An antibody Fv against ribonuclease VapC

The target was ribonuclease VapC from Bacteria candidate phyla, a member of a family known from toxin-antitoxin systems.

Target sequence: MTRVVVDASVAVKWFVPEELSPEARMFLAAEYELLAPDLLWAELGNALWKKHRRRELDPRTARRLLRDFSRIRIEYHASERWTETALDLAIRHGVTVYDGLYLALATGSGCRLVTADRRLHEACRKGPLRHLVDWVREIP

Starting Fv: VH: QVQLQQSGPELEKPGASVKISCKASGYTFTDYPINWVKQSHGKSLEWIGLIFPVRGHASYNQKFRGKATLTVDKSSSTAYMDLLSLTSEDSAVYFCARFIIGMPWEIYWGSGTPVTVSS VL: DIELTQSPAIMSASPGEKVTMTCSASSSVKFIHWYQQKSGTSPKRWIYDTSKLASGVPGRFSGSGSGNSYSLTISSVEAEDDATYYCQQDWRTPWTFGSGTKVEIK

Co-folded model of the target and the binder:
Amino acid sequence: MTRVVVDASVAVKWFVPEELSPEARMFLAAEYELLAPDLLWAELGNALWKKHRRRELDPRTARRLLRDFSRIRIEYHASERWTETALDLAIRHGVTVYDGLYLALATGSGCRLVTADRRLHEACRKGPLRHLVDWVREIP
Amino acid sequence: QVQLQQSGPELEKPGASVKISCKASGYTFTDYPINWVKQSHGKSLEWIGLIFPVRGHASYNQKFRGKATLTVDKSSSTAYMDLLSLTSEDSAVYFCARFIIGMPWEIYWGSGTPVTVSS
Amino acid sequence: DIELTQSPAIMSASPGEKVTMTCSASSSVKFIHWYQQKSGTSPKRWIYDTSKLASGVPGRFSGSGSGNSYSLTISSVEAEDDATYYCQQDWRTPWTFGSGTKVEIK
């Protein structure tokens, strides 16, 4: 079993067909154990809401996709447990505390964060966090 | 319309290998995984594994590691399963299926490939 | 592995009878899916997410259950319902199927 932390940018692509969706779906393979902070639910809801604002999803579809997400087994971790570490990472590396929660969980779980968020990947790519964060297309 | 066309029946000796094909049509082959399922005569279905054609990544039920090997040919939109070191316990019908966890209402099955291993 | 135990293995019914079959999971799952398979054919998704009918499935079929215990009911069987029914879970890998309930219509 390969443990990976996933964020909302990857999770949205499982259900909303778009660029990198085939690559994101590979993490639904049997050998992956998926982890996330419980914040993922709120971030997923926000991502769907943004697509609705851009007139890419109607409200019924957005609500349905959020319910469909529950079909995917993910090991959720309480954000409170990781918030102090997340704040430290945010201060040291200039990322948000929200990004820091995913990074803190990945560090504490001894695994990597897989993302399809270009901003987060670029923020980490040239610094000490570069070994913690993988672009969704770059594995395996 | 989505179709998965499988190769025909196989008759083999113990110790041999066999390669089964599953040709996909009616959709973009690289967008979805292909699953493989075994059905022994008079027995239930067993999930063997799946393969994601976008990068050829295969994932297996532990029970079938070393027995089955999954591959794809993107240029022909075809998935393959190799069964190695055949025994009489490998005699079964083998199905390919397009299935993804997040879409439980959509599944497309191949026609099945019977494999008979005689002593 | 999550073992799914179906009961009964075989049942006979006359047209118009109500039949119920069960699927018991060795560990709790979130959903059970059901397949219908007729002799010599591929399985068909029949019920998904425990209780939702796949497209084209007659309304006489229903599914229910939660946790470890699930069932499929046919309110009034018809000759075309002669088939084997399998439950399946996709909550934990490896994904597993039940042993099947064969329904024979007299």

Numbering is sequential along each chain, and antibody residues are labelled heavy or light. The target site comprised a largely helical stretch from Trp14 to Tyr32, a helix and loop from Arg64 to Arg73, and the tail from Arg137 to Pro140. All structures and binding effects were computed, not measured.

Round 1. Serine in place of heavy Arg55, with threonine in place of heavy Ser59, gave a far poorer predicted binder than the starting design. Arg55 had lain against target Met26 and hydrogen-bonded to the backbone of Arg137 and Ile139, probably beyond a serine's reach. Ser59 had bonded to target Ala30 and Glu31. The variant could not be placed reliably.

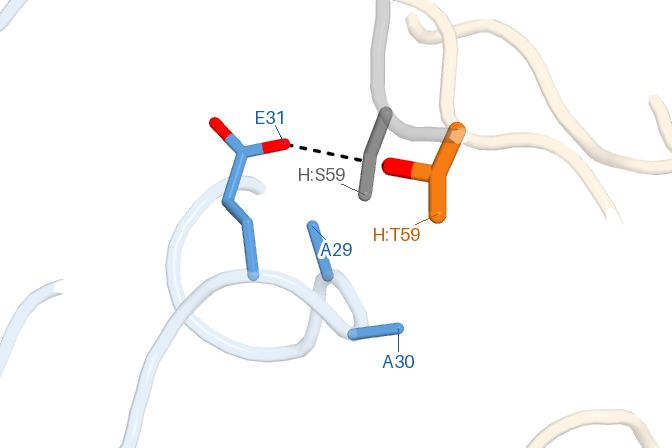
Threonine (orange) in place of heavy Ser59 (gray), with target Ala29, Ala30 and Glu31 (blue). Each close-up shows one of several predicted models, with close polar atoms joined by dashes; the discussion ignores those that don't recur across predictions.

Round 2. Tyrosine in place of heavy Arg55 and isoleucine in place of light Thr93 were together expected to hurt badly. No dependable binding mode emerged. Tyrosine lacks arginine's charged tip, and isoleucine lacks the hydroxyl of Thr93, which had bonded to the backbone of target Ala30.

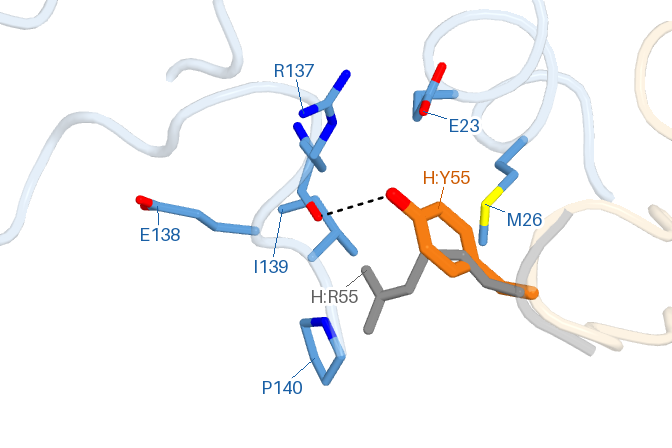
Tyrosine in place of heavy Arg55, near target Met26, Arg137 and Ile139.

Round 3. With methionine in place of heavy Val54 and valine in place of heavy Gly102, the design was a poorer predicted binder. Val102 filled space by target Trp14, Phe15, Leu28 and Ile72, an area glycine had only grazed. However, Val54 had nestled against target Pro22, Glu23 and Met26, and methionine kept only Pro22, a loss that may have outweighed the gain.

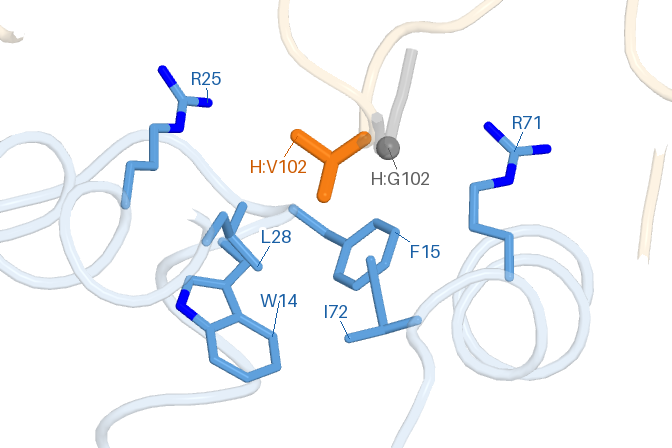
Valine in place of heavy Gly102, among target Trp14, Phe15, Leu28 and Ile72.

Round 4. Threonine in place of heavy Ser59, plus glycine in place of light Lys30, was expected to hurt severely. Glycine removed a side chain that had bonded to the backbone of target Ser70, while threonine's extra methyl may have crowded Ala30 and Glu31. With the variant's position uncertain, neither explanation could be checked.

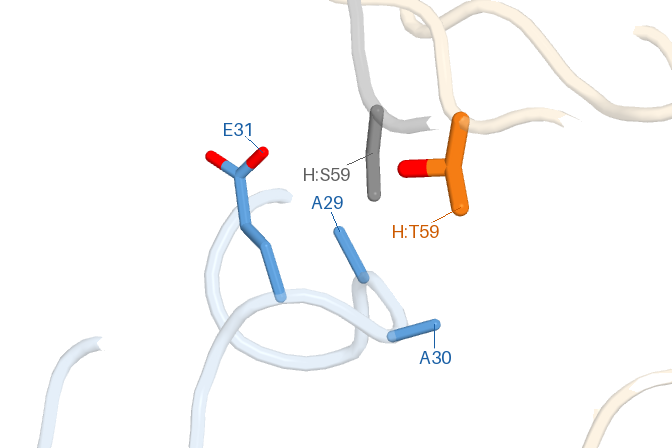
Threonine in place of heavy Ser59, beside target Ala30 and Glu31.

Round 5. Tyrosine in place of heavy Asp31 and glutamate in place of light Asp49 made a much poorer predicted binder. It found no convincing placement. Asp31 had bonded to target Arg25 through its backbone, which tyrosine could also do. Asp49 had formed a salt bridge with target Arg71, and a longer acid may have misaligned it.

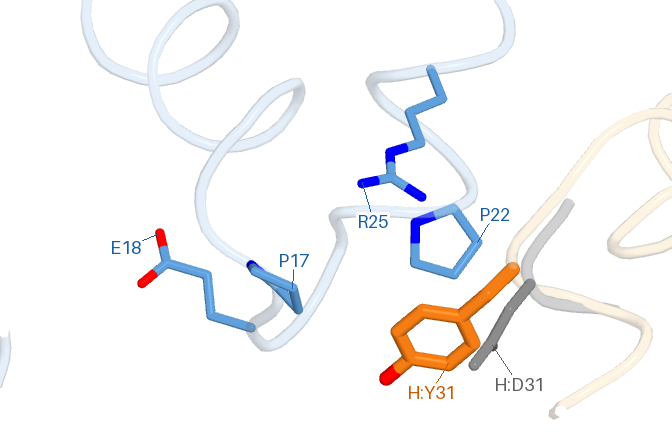
Tyrosine in place of heavy Asp31, near target Pro17, Pro22 and Arg25.

Round 6. Glycine in place of heavy Thr30, with isoleucine in place of heavy Gly102, left predicted binding essentially unchanged. Heavy position 30 only brushed target Pro22 either way. Ile102 gained hydrophobic contact with target Trp14, Phe15 and Ile72, and heavy Ser59 settled against Ala30. The contacts did not explain the lack of benefit.

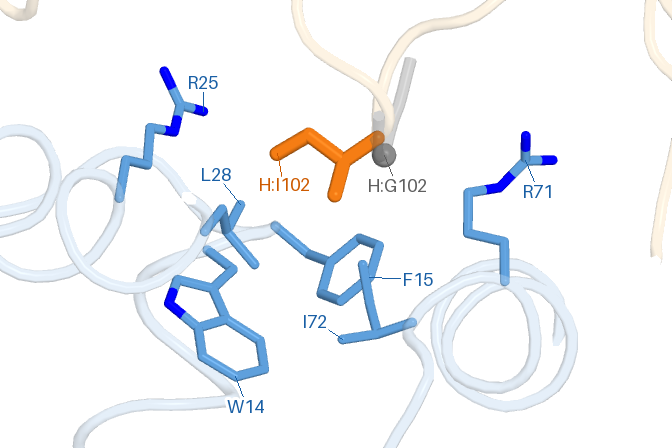
Isoleucine in place of heavy Gly102, facing target Trp14, Phe15 and Ile72.

Round 7. Glutamine in place of heavy Tyr32 and serine in place of light Thr93 were expected to hurt. Heavy position 32 stayed at the fringe of target Arg25. Ser93 still touched target Ala30 but lost the hydrogen bond to its backbone. Heavy Ile100 also slipped off target Arg25 and Leu28, and heavy Ile101 off Ile72, suggesting that CDR-H3 had lost support.

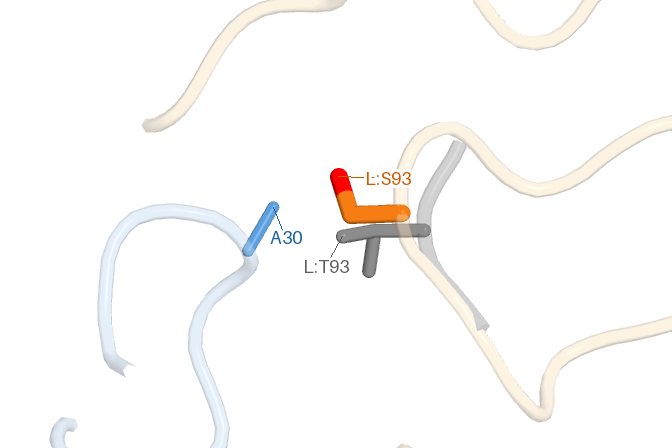
Serine in place of light Thr93, next to target Ala30.

Round 8. The design with glutamine in place of heavy Arg55 and glycine in place of heavy Ala58 was a far poorer predicted binder. Its orientation remained unresolved. Ala58 had made no lasting target contact, though glycine could have loosened the loop. Glutamine, shorter than arginine and neutral, may have failed to hold the target's tail.

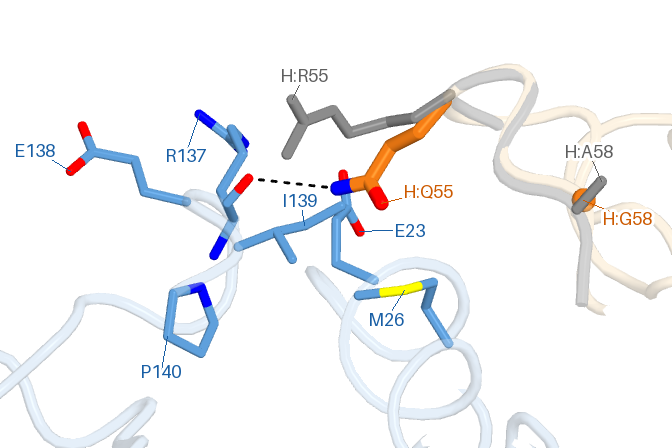
Glutamine in place of heavy Arg55 and glycine in place of heavy Ala58, with target Met26 and Arg137 to Pro140.

Round 9. Glutamine in place of heavy Phe52, alongside tyrosine in place of light Lys30, was expected to hurt greatly. No trustworthy complex resulted. Phe52 had covered target Arg25, Met26 and Ala29, a largely nonpolar surface that an amide would probably fit poorly. The lysine that had bonded to target Ser70 was also gone.

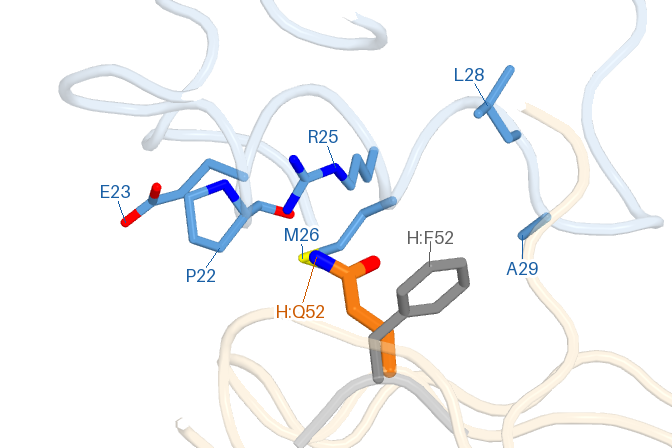
Glutamine in place of heavy Phe52, overlaid on the earlier design's pose near target Arg25, Met26 and Ala29.

Round 10. Lysine in place of heavy Trp105 and tyrosine in place of light Lys30 produced a much poorer predicted binder. Tyr30 rested on target Ser70 without the former hydrogen bond. Trp105 had skimmed target Arg64, Asp68 and Arg71, whereas lysine made no persistent contact, perhaps repelled by the arginines.

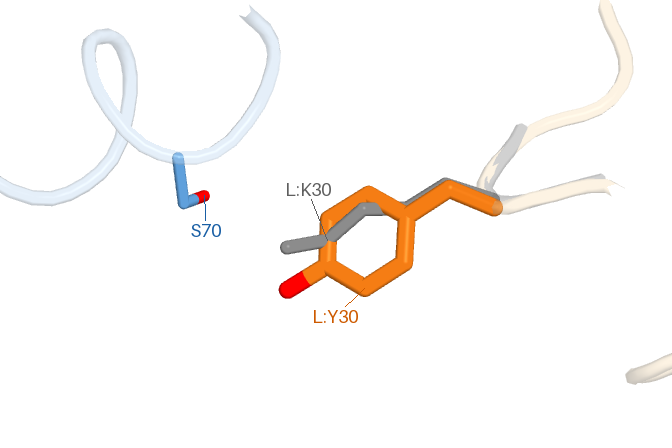
Tyrosine in place of light Lys30, beside target Ser70.

Round 11. Valine in place of heavy Gly102 and phenylalanine in place of heavy Met103 were expected to help, and this design became the current lead. Val102 pressed against target Trp14, Phe15 and Ile72. Phe103 met target Phe15, where methionine had made no stable contact. Burying this hydrophobic patch plausibly helped, although valine's mixed showing with different partners left the credit with the pair.

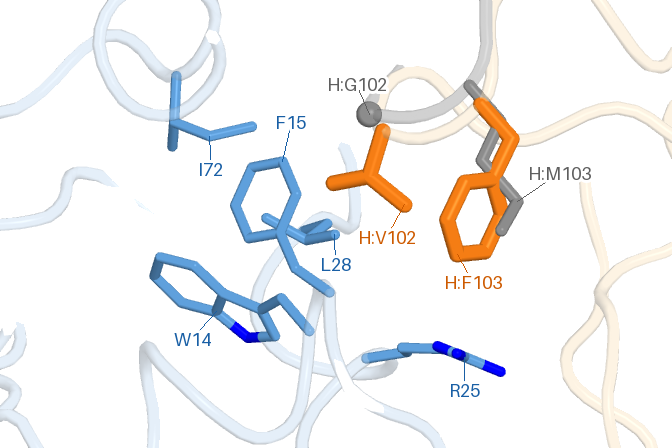
Valine in place of heavy Gly102 and phenylalanine in place of heavy Met103, by target Trp14, Phe15 and Ile72.

Round 12. Serine in place of heavy Pro104, with tyrosine in place of light Thr93, gave a better predicted binder than the current lead, and both edits were kept. Ser104 retained proline's contact with target Arg71 and added a hydrogen bond. Tyr93 traded the bond to target Ala30's backbone for one to Leu28's, while lying across Ala29 and Ala30. Heavy His57 and Ser59 also gained contact with target Glu31 and Ala30, respectively.

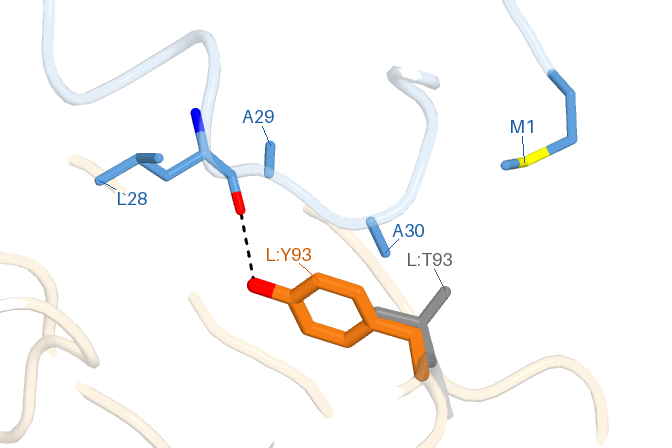
Tyrosine in place of light Thr93, along target Leu28, Ala29 and Ala30.

Round 13. Phenylalanine in place of both heavy Asp31 and heavy His57 was expected to help, and the current lead took on both edits. Phe31 preserved the backbone bond to target Arg25 and added contact with Pro17, Ser21 and Pro22. Phe57 gave up histidine's hydrogen bond to target Glu31 but spread over Met26, Ala29, Glu31 and Tyr32. Heavy Trp105 gained target Arg64, while heavy Ser59 lost Ala30. Broader nonpolar coverage apparently outweighed the lost bonds.

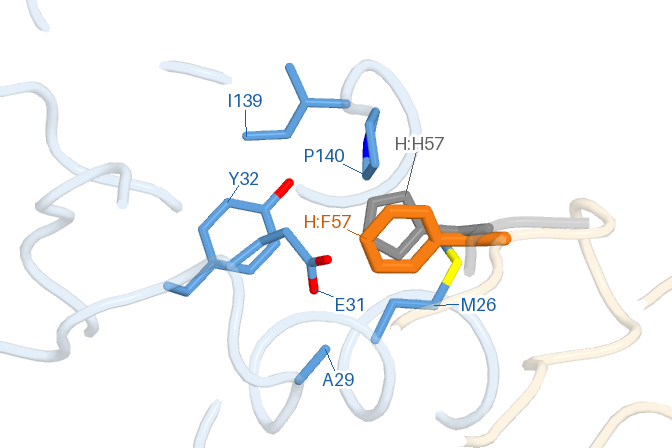
Phenylalanine in place of heavy His57, with target Met26, Ala29, Glu31 and Tyr32.

Round 14. Aspartate in place of heavy Ser104 and glutamine in place of light Trp91 yielded a poorer predicted binder than the current lead. Despite its complementary charge, Asp104 failed to keep serine's hold on target Arg71. Trp91 had lain against target Arg73 and formed a backbone hydrogen bond with it, whereas glutamine merely grazed Arg71. Heavy Phe103 gained target Trp14, but heavy Phe31 lost Ser21 and heavy Ile100 lost Leu28.

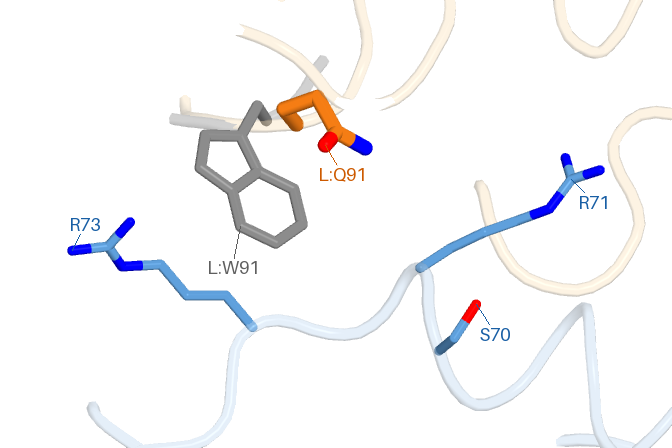
Glutamine in place of light Trp91, near target Ser70, Arg71 and Arg73.

Round 15. Aspartate in place of heavy Arg55, with glutamine in place of light Asp49, was expected to hurt sharply. The complex could not be modelled with confidence. A short acid was unlikely to reproduce arginine's reach to target Met26 and Arg137. Neutral glutamine would ease repulsion from target Asp68 but forfeit the salt bridge to Arg71.

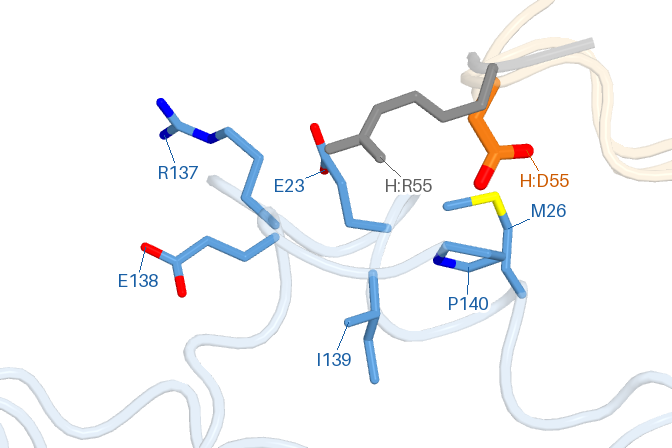
Aspartate in place of heavy Arg55, overlaid on the earlier design's pose near target Met26 and Arg137.

Round 16. Leucine in place of heavy Phe52 and tyrosine in place of heavy Phe103 made a far poorer predicted binder. Tyr103 stayed on target Phe15 and added hydrogen bonds to its backbone and to Arg25. Leu52 kept target Met26 but lost Arg25 and Ala29, and heavy Phe57 lost Tyr32. The reduced coverage was a likely cause, though the edits were not separated.

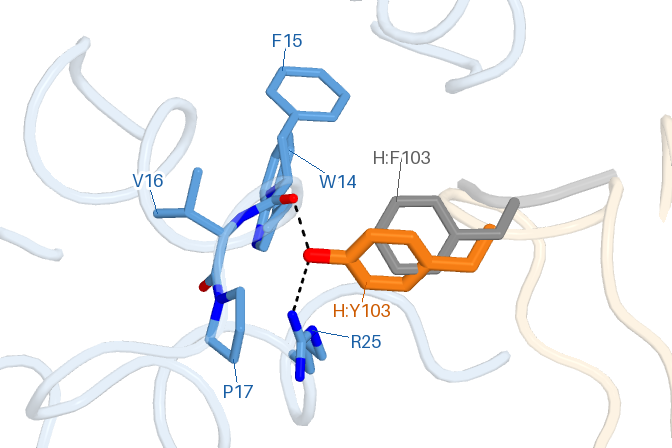
Tyrosine in place of heavy Phe103, near target Phe15 and Arg25.

The best design came from round 13. It carried heavy Phe31, Phe57, Val102, Phe103 and Ser104, plus light Tyr93, and was a far better predicted binder than the start, with a confidently modelled interface.

Final Fv: VH: QVQLQQSGPELEKPGASVKISCKASGYTFTFYPINWVKQSHGKSLEWIGLIFPVRGFASYNQKFRGKATLTVDKSSSTAYMDLLSLTSEDSAVYFCARFIIVFSWEIYWGSGTPVTVSS VL: DIELTQSPAIMSASPGEKVTMTCSASSSVKFIHWYQQKSGTSPKRWIYDTSKLASGVPGRFSGSGSGNSYSLTISSVEAEDDATYYCQQDWRYPWTFGSGTKVEIK

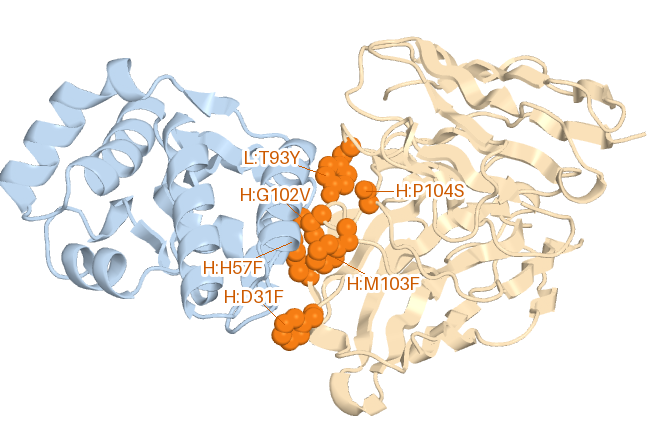
The final complex, with the target pale blue, the binder pale orange and side chains changed from the start as orange spheres.

The predictions favored broad nonpolar coverage of the target from Trp14 to Tyr32: aromatic rings at heavy 31, 52, 57 and 103, and compact branched side chains at heavy 54 and 100 to 102. They also favored well-placed polar groups, with heavy Arg55 reaching the target's tail, heavy Ser59 bonding to target Glu31, and light Tyr93 to the backbone of target Leu28. Target Arg71 was held by heavy Ser104 and light Asp49 and Asp90, and target Arg73 by light Trp91.

Every variant that replaced heavy Phe52, Arg55 or Ser59, or light Lys30 or Asp49, was a far poorer predicted binder. Since edits came in pairs, individual blame remained uncertain. Still, the predictions favored leaving those residues alone and avoiding designs that gave up aromatic coverage for an added charge or hydrogen bond.